Engineer: The target is trafficking protein particle complex subunit 2-like protein from Dictyostelium discoideum: MKKIVCVAIVGKGNNPLFIQDFSSSITDENKLKLHYIVHCSLDIIEDKPGSNKKLPSDMYLGLLYPTEDYKVYGYLTNTKIKFIIVVLDTSDIKDSDLKLFFKRLQTLFINTTSNPFYKPNSKVESKKFLQEVTNLVPSL

The starting antibody Fv, numbered sequentially along each chain, is: VH: QITLKESGPTLVKPTQTLTLTCTFSGFSLDQMLVGVSWIRQPPGKALEWLASIYDQLPNLYNPSLKSRLTVTKDTSKNQVVLTMTNMDPVDTATYYCARDKKRIFAYWGQGTLVTVSS VL: DIQMTQSPSSLSTSVGDRVTITCRASQDISKGLAWYQQKPGKAPKLLIYDASKLQSGVASRFSGSGSGTDFTFTISSLQPEDVATYFCQQYKGLALTFGQGTKLEIK

Predicted complex (target, then binder):
Amino acid sequence: MKKIVCVAIVGKGNNPLFIQDFSSSITDENKLKLHYIVHCSLDIIEDKPGSNKKLPSDMYLGLLYPTEDYKVYGYLTNTKIKFIIVVLDTSDIKDSDLKLFFKRLQTLFINTTSNPFYKPNSKVESKKFLQEVTNLVPSL
Amino acid sequence: QITLKESGPTLVKPTQTLTLTCTFSGFSLDQMLVGVSWIRQPPGKALEWLASIYDQLPNLYNPSLKSRLTVTKDTSKNQVVLTMTNMDPVDTATYYCARDKKRIFAYWGQGTLVTVSS
Amino acid sequence: DIQMTQSPSSLSTSVGDRVTITCRASQDISKGLAWYQQKPGKAPKLLIYDASKLQSGVASRFSGSGSGTDFTFTISSLQPEDVATYFCQQYKGLALTFGQGTKLEIK
Repeated sequence: MKKIVCVAIVGKGNNPLFIQDFSSSITDENKLKLHYIVHCSLDIIEDKPGSNKKLPSDMYLGLLYPTEDYKVYGYLTNTKIKFIIVVLDTSDIKDSDLKLFFKRLQTLFINTTSNPFYKPNSKVESKKFLQEVTNLVPSL
Repeated sequence: QITLKESGPTLVKPTQTLTLTCTFSGFSLDQMLVGVSWIRQPPGKALEWLASIYDQLPNLYNPSLKSRLTVTKDTSKNQVVLTMTNMDPVDTATYYCARDKKRIFAYWGQGTLVTVSS
Repeated sequence: DIQMTQSPSSLSTSVGDRVTITCRASQDISKGLAWYQQKPGKAPKLLIYDASKLQSGVASRFSGSGSGTDFTFTISSLQPEDVATYFCQQYKGLALTFGQGTKLEIK
């Protein structure tokens, strides 16, 4: 069962590095709505305590905000990369499972961005990465 | 400073394809919900949205015109291109490109009048 | 598509008068509405967004209100430079739509 409807990775300058929908029934209208949700999450992340530390650590941010249909969760890396997942509002997910999901997502991101052909702070367009994230999504 | 400018033909014959280029500066399409939209205005009439193009969203098209419209981008040149097929005299209008931020248009090009006549 | 019906279609009034223009949406658009000013031969200028928020650099005599389907745009004291056509735009739906405009003139 796909609880996750969107995975987004956003760069230090709030530039999108990766955005993928995972709902089989997402229309263009719903895709626009999900992008709007991810955009709104960026402001919420910037307002979180500790996000501006000189030597930041990786932070599970928890629930950023609910919407009528979704819950939005965040994770901030020590390099200011923002990981955002959007899940169905009816999902009952433990914080421990979300933390683990974000750590695994971060590991996939680090592996793909350590490739010598990857230009830092650019879009992640690897088909292998997309497949790995796709395989990870059901684990939640 | 954000600027946009439309370029292309000002006279098109019926049935021909219109191609317009929007050249912009002062922003990039690599931000969430930042894009370029095309809007037209027939003389003395309401504005009509045509299409929007963003970084990672699918292109959005006015449903009544979708079969005739294509929008593409070249981010290395800061350009967006609108193609509209099978032009008709009713398509005579001023065509604008605008910076689209969360579907609101704070910055517009000057517009280009495209006349469709034989 | 969400239809925007704007009224009146034209308005002639005096400098210093209060001007009121309305837009009605065919379905609930919450606060997803913007107002634009357009002078002849010029591109539209954004004045109001989210129904009531004033765009940066816009004079405070301009205001907007409403939510849902009924929206109002107001100029508290008309100035000579406010002669223009005014449009509303909804952005709740995927297809963006505009009102047909209100041409504002000075007597």

Analyst: The structures and binding effects we discuss are all computed predictions, not measurements.

Engineer: What happens with VH D30→N + VH M32→L?

Analyst: VH D30 grazes target N15 and P16, while VH M32 rests against target P16, I19, H35, V38 and H39. The modelled interaction gets stronger, and this variant becomes the current lead. The asparagine makes the same light contacts, and the leucine sits against target P16, V38 and H39. Removing a charge or fitting a branched hydrophobic side chain could help, but this pair cannot separate the two.

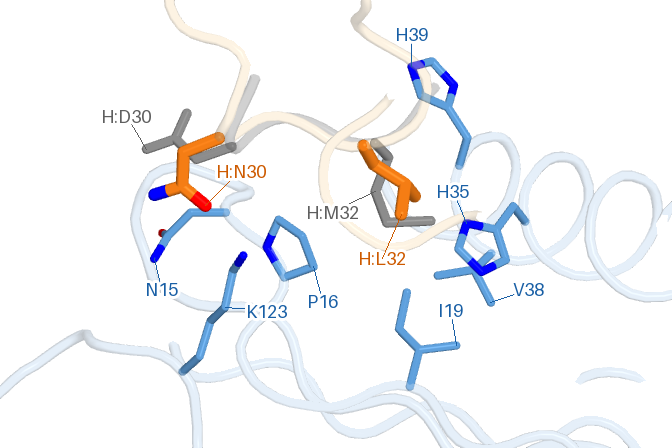
VH D30→N + VH M32→L, with old side chains gray, new ones orange and target residues, including N15, P16, V38 and H39, blue. Dashes in these pictures mark polar contacts in a single prediction; the text follows the consensus of the predictions, so the two can differ.

Engineer: And reversing just one of them, with VH N30→D?

Analyst: VH N30, in CDR-H1, only brushes target N15 and P16. Restoring aspartate weakens the modelled interaction, so the asparagine stays. The aspartate skims target N14, N15 and P16, and several other contacts shift. This isolates a benefit from asparagine, perhaps because a negative charge is unwelcome at this edge.

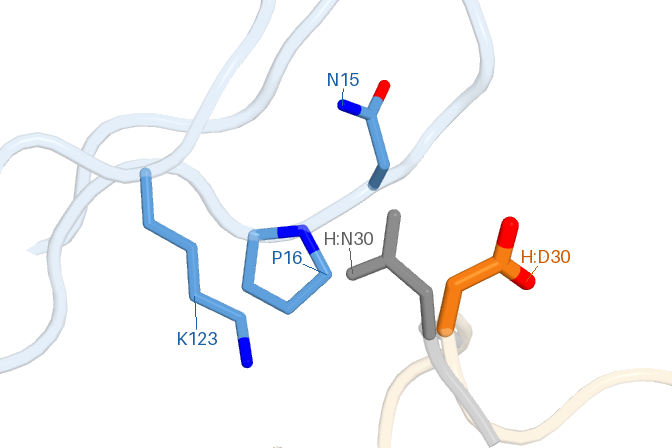
VH N30→D near target N15, P16 and K123.

Engineer: How about VH L32→W + VL L94→N?

Analyst: VH L32 lies against target P16, V38 and H39, and VL L94, in CDR-L3, against target D28 and E29. The modelled interaction becomes much weaker. The antibody cannot be placed reliably, leaving its new contacts unknown. Tryptophan may be too bulky, or asparagine a poor substitute for leucine's nonpolar surface.

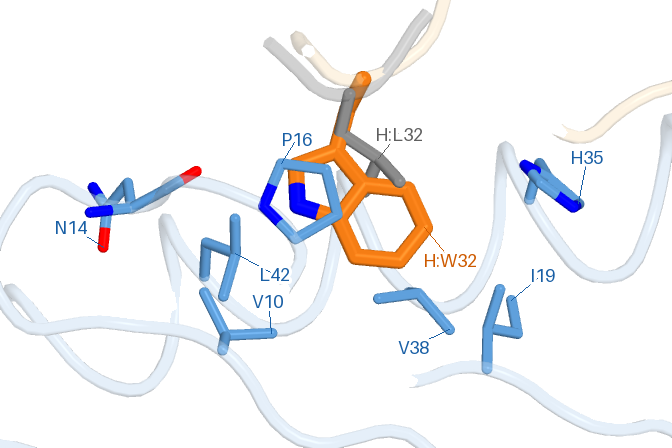
VH L32→W among target residues including P16, I19, H35, V38 and L42.

Engineer: What does VH N30→S + VH Q31→H do?

Analyst: Both are peripheral, with VH N30 grazing target N15 and P16, and VH Q31 grazing target G13, N14 and P16. This variant has a weaker modelled interaction than the current lead. The replacements keep the same faint contacts, which leaves the loss unexplained.

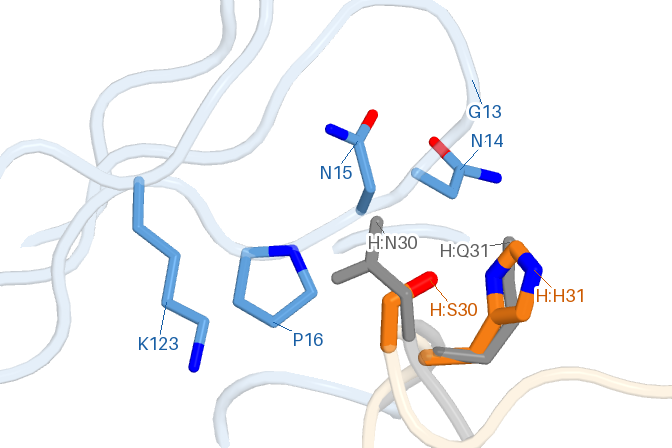
VH N30→S + VH Q31→H beside target G13, N14, N15 and P16.

Engineer: Suppose the mutations are VH L32→Q + VH K102→M?

Analyst: VH L32 meets target P16, V38 and H39. VH K102, in CDR-H3, lies along target Y36 and H39 and makes a backbone hydrogen bond to that tyrosine. The modelled interaction weakens sharply, and no dependable binding arrangement emerges. A polar glutamine on a largely hydrophobic patch is a plausible cause, though the methionine may contribute.

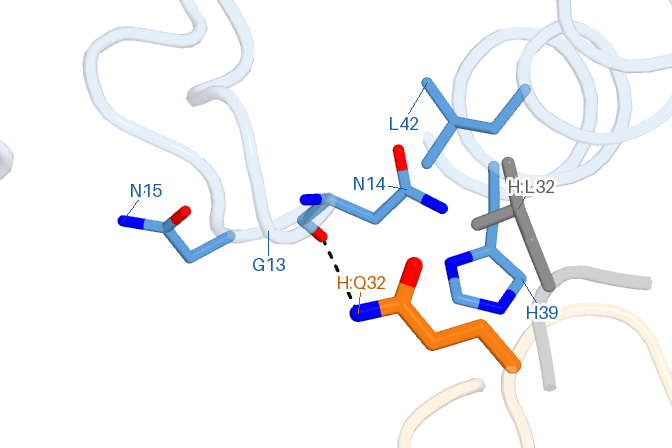
VH L32→Q near target G13, N14, N15, H39 and L42, with the old binder laid onto the new pose.

Engineer: What about VL Y91→I + VL L94→Y?

Analyst: VL Y91 just reaches target Y36, and VL L94 leans on target D28 and E29. Together the mutations weaken the modelled interaction. Both positions keep their partners, while VH L60 shifts from target D28 to target L32. These contacts do not identify a cause.

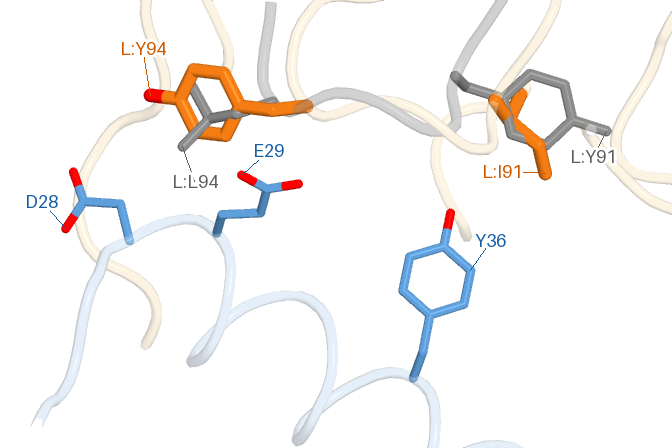
VL Y91→I + VL L94→Y with target D28, E29 and Y36.

Engineer: How does VH K102→F fare?

Analyst: The lysine contacts target Y36 and H39, with its backbone hydrogen bond to Y36. The modelled interaction comes out weaker. Phenylalanine retains only target H39, and VH L33 loses its own contact with that histidine. The rigid ring probably fits this helix surface less well than the flexible lysine.

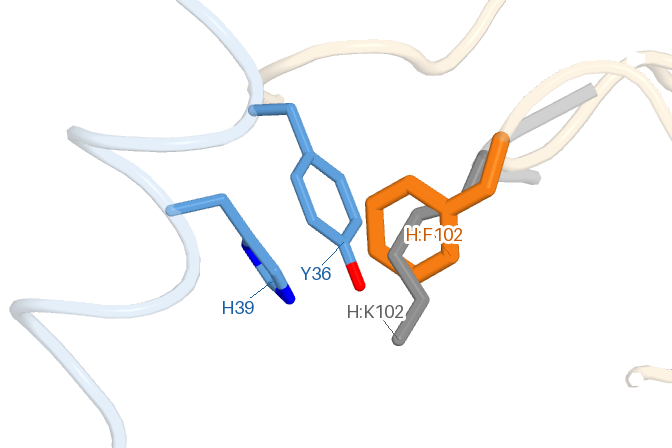
VH K102→F beside target Y36 and H39.

Engineer: And VH R103→A + VL L94→N?

Analyst: VH R103, in CDR-H3, covers target L32 and Y36, while VL L94 meets target D28 and E29. The result is a far weaker modelled interaction, with a structure too uncertain to read contacts from. Alanine would remove most of arginine's packing surface. However, VL L94→N now appears in two large losses and never alone, so either mutation could be responsible.

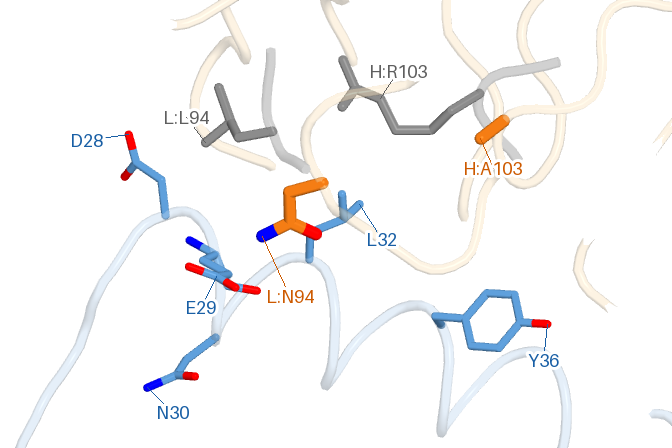
VH R103→A + VL L94→N near target D28, E29, L32 and Y36.

Engineer: What does VH K102→V give?

Analyst: It replaces the same lysine against target Y36 and H39. The modelled interaction is about unchanged, and the current lead keeps lysine. Valine touches both target residues without the hydrogen bond. Set beside phenylalanine, this suggests that packing against target Y36 matters more than the bond or the positive charge.

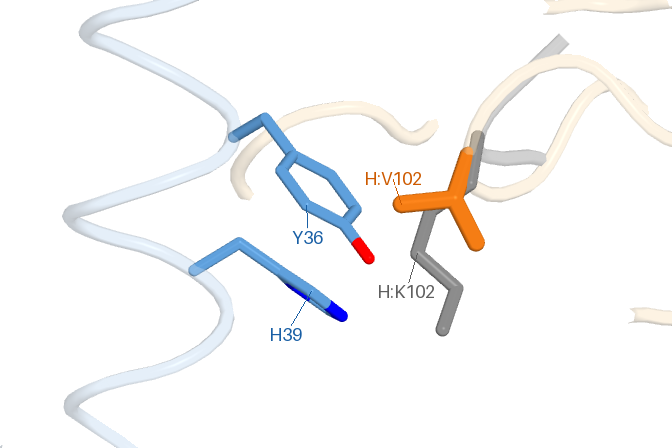
VH K102→V beside target Y36 and H39.

Engineer: What happens with VH Q56→F?

Analyst: VH Q56, in CDR-H2, hydrogen-bonds to the backbone of target P16 and rests on target K123. The modelled interaction strengthens, and the mutation joins the current lead. Phenylalanine gives up the hydrogen bond but spreads across target P16, K123 and the strand residues L17, F18 and I19. Burying this mostly nonpolar surface probably outweighs a bond that must compete with water.

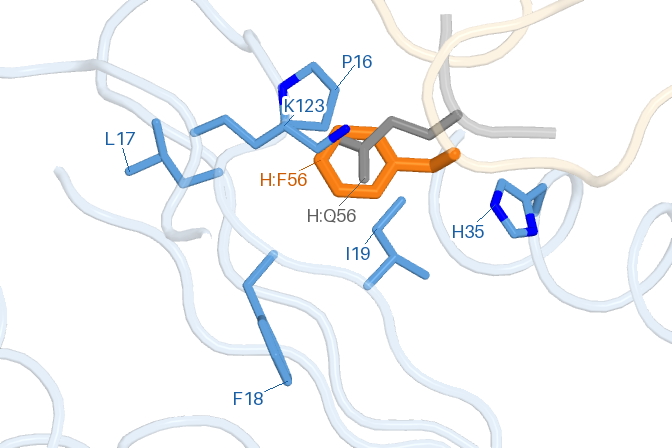
VH Q56→F with target P16, L17, F18, I19 and K123.

Engineer: How about VH P58→N + VL L94→W?

Analyst: VH P58 sits against target K31, and VL L94 against target D28 and E29. The modelled interaction holds about level, so neither mutation is kept. Asparagine retains target K31 and adds a hydrogen bond to target D28, while tryptophan keeps leucine's partners. Among other shifts, VH R103 loses target L32, so gains and losses may cancel.

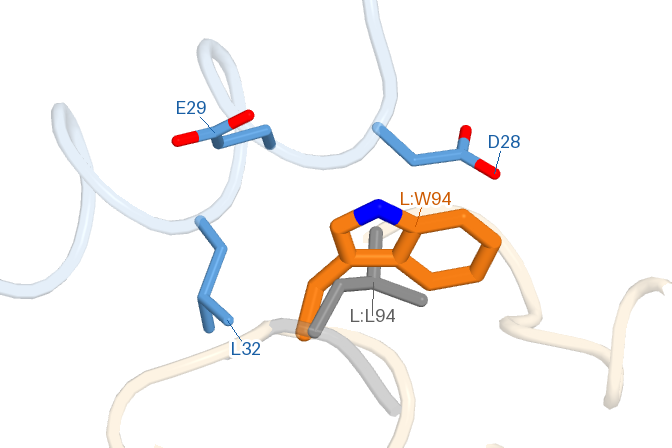
VL L94→W near target D28, E29 and L32.

Engineer: And VH N59→K?

Analyst: VH N59, in CDR-H2, makes only glancing contact with target D28. There is no appreciable change in the modelled interaction, and asparagine stays. Lysine also merely grazes that aspartate and forms no salt bridge. An opposite charge nearby is apparently not enough.

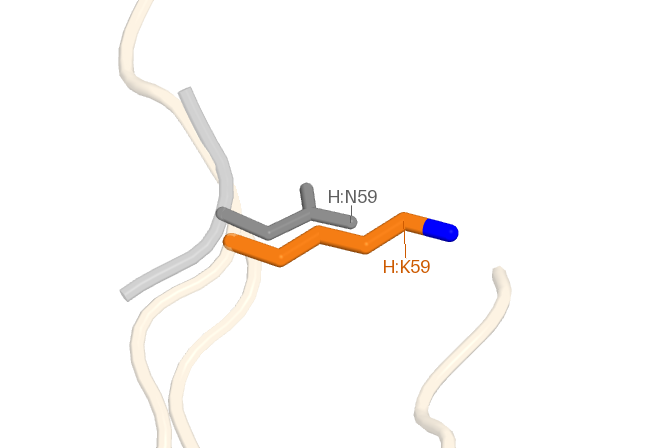
VH N59→K, with no target residue close enough to be drawn.

Engineer: What comes of VH F56→W?

Analyst: The phenylalanine spans target P16, L17, F18, I19 and K123. The modelled interaction stays much the same, as the current lead's phenylalanine is retained. Tryptophan reaches the same residues, so its larger ring seems to fit without adding anything useful.

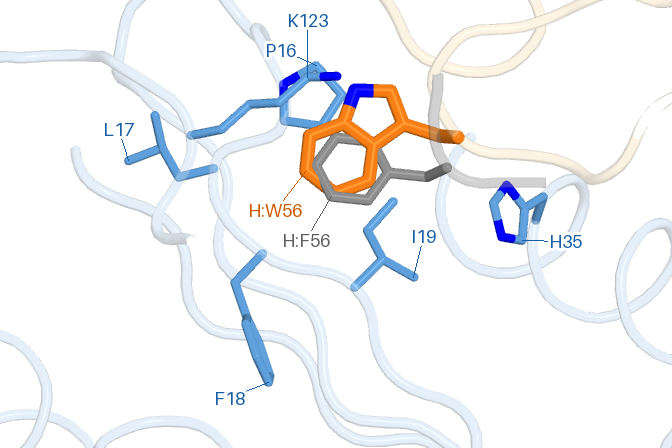
VH F56→W with target P16, L17, F18, I19 and K123.

Engineer: What about VL K53→S + VL G93→S?

Analyst: Neither VL K53, in CDR-L2, nor VL G93, in CDR-L3, touches the target consistently. The pair leaves the modelled interaction essentially as it is and is not carried forward. The serines make no lasting contact either, which probably explains the indifference.

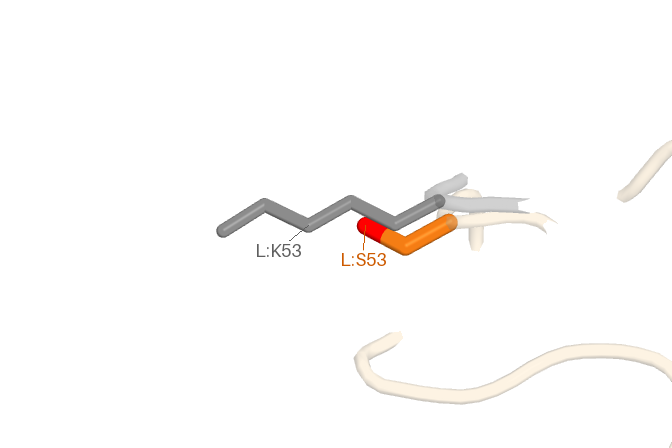
VL K53→S, with no target residue near enough to be shown.

Engineer: How does VH F56→M fare?

Analyst: The ring being replaced covers target P16 through I19, plus K123. The modelled interaction gets stronger, making this variant the current lead. Methionine keeps all those partners and adds a backbone hydrogen bond to target H35, which VH L32 now touches too. A flexible hydrophobic chain may cover the patch better than glutamine while letting the loops settle more comfortably than either ring does.

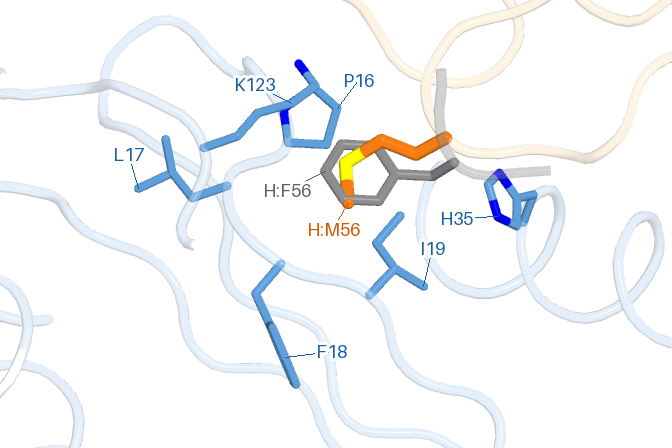
VH F56→M with target P16, L17, F18, I19, H35 and K123.

Engineer: What does VH L32→A do?

Analyst: In the current lead, VH L32 nestles among target P16, H35, V38, H39 and L42. Alanine makes the modelled interaction much weaker. It only brushes target P16 and H39, and neighbouring VH L33 loses target H39. A methyl group is probably too small to fill this site, and here no second mutation shares the blame.

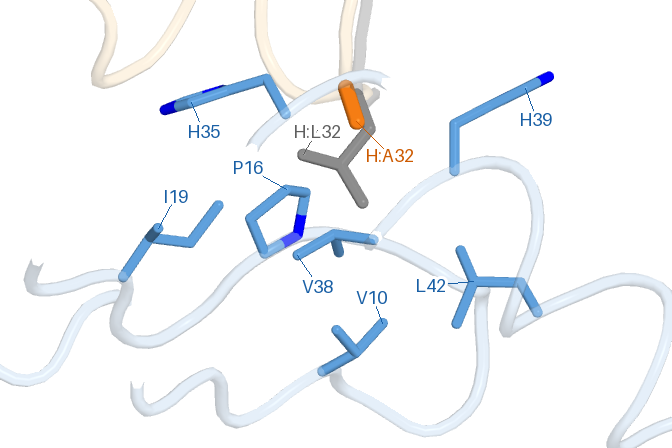
VH L32→A among target P16, H35, V38, H39 and L42.

Engineer: And VH L33→M?

Analyst: VH L33, in CDR-H1, lies on the target helix at H35, Y36 and H39. The modelled interaction hardly moves, so leucine stays. Methionine keeps those contacts and adds target L32, while VH L32 loses target L42, possibly an even trade.

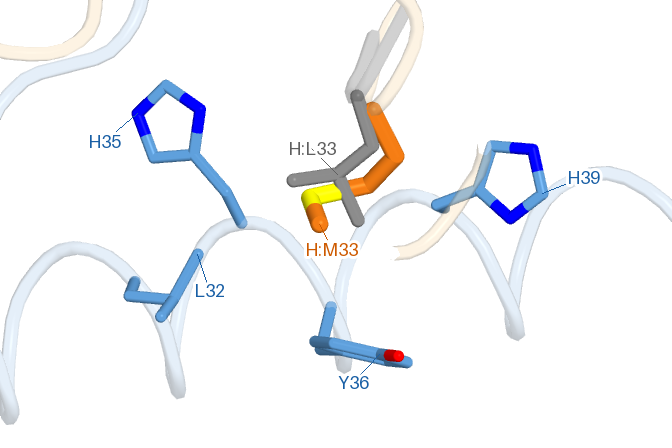
VH L33→M beside target L32, H35, Y36 and H39.

Engineer: Which design comes out best overall?

Analyst: The one carrying VH D30→N + VH M32→L + VH Q56→M, with the methionine reached by way of phenylalanine. Its modelled interaction is far stronger than the starting design's, and its interface is predicted with confidence. Its sequence is: VH: QITLKESGPTLVKPTQTLTLTCTFSGFSLNQLLVGVSWIRQPPGKALEWLASIYDMLPNLYNPSLKSRLTVTKDTSKNQVVLTMTNMDPVDTATYYCARDKKRIFAYWGQGTLVTVSS VL: DIQMTQSPSSLSTSVGDRVTITCRASQDISKGLAWYQQKPGKAPKLLIYDASKLQSGVASRFSGSGSGTDFTFTISSLQPEDVATYFCQQYKGLALTFGQGTKLEIK

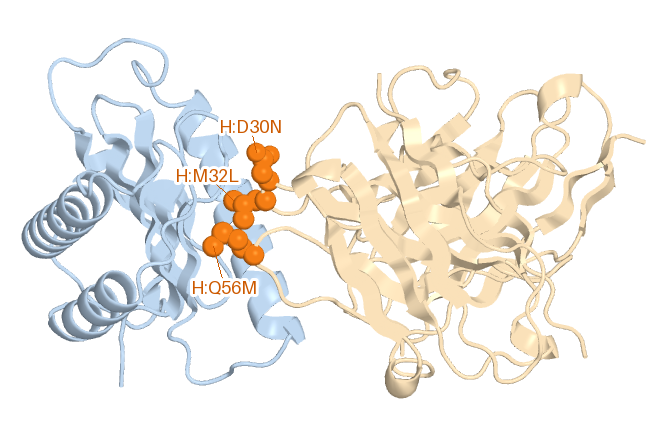
The whole final complex, with the target pale blue, the binder pale orange and side chains that differ from the start as orange spheres.

Engineer: So what does this target want from a binder?

Analyst: The predictions favor well-fitted hydrophobic side chains at VH 32 and VH 56. Leucine at VH 32 fills the space between target P16 and the helix from H35 to L42. At VH 56, over the target's P16 to I19 stretch, methionine does best, ahead of the aromatic rings and then glutamine. At the edge, VH 30 favors neutral asparagine over aspartate.

Along the helix, VH 33 accepts leucine or methionine, and VH 102 accepts lysine or valine, all of which keep contact with target Y36 and H39. VH L57, P58 and L60 add packing further along that helix, and VH D55 forms a salt bridge with target K123, though no variant isolates their contributions.

The predictions argue against alanine at VH 32 and phenylalanine at VH 102. With less certainty, because the mutations come in pairs, they also discourage very bulky or polar residues at VH 32, and replacing VH R103 with alanine or VL L94 with asparagine.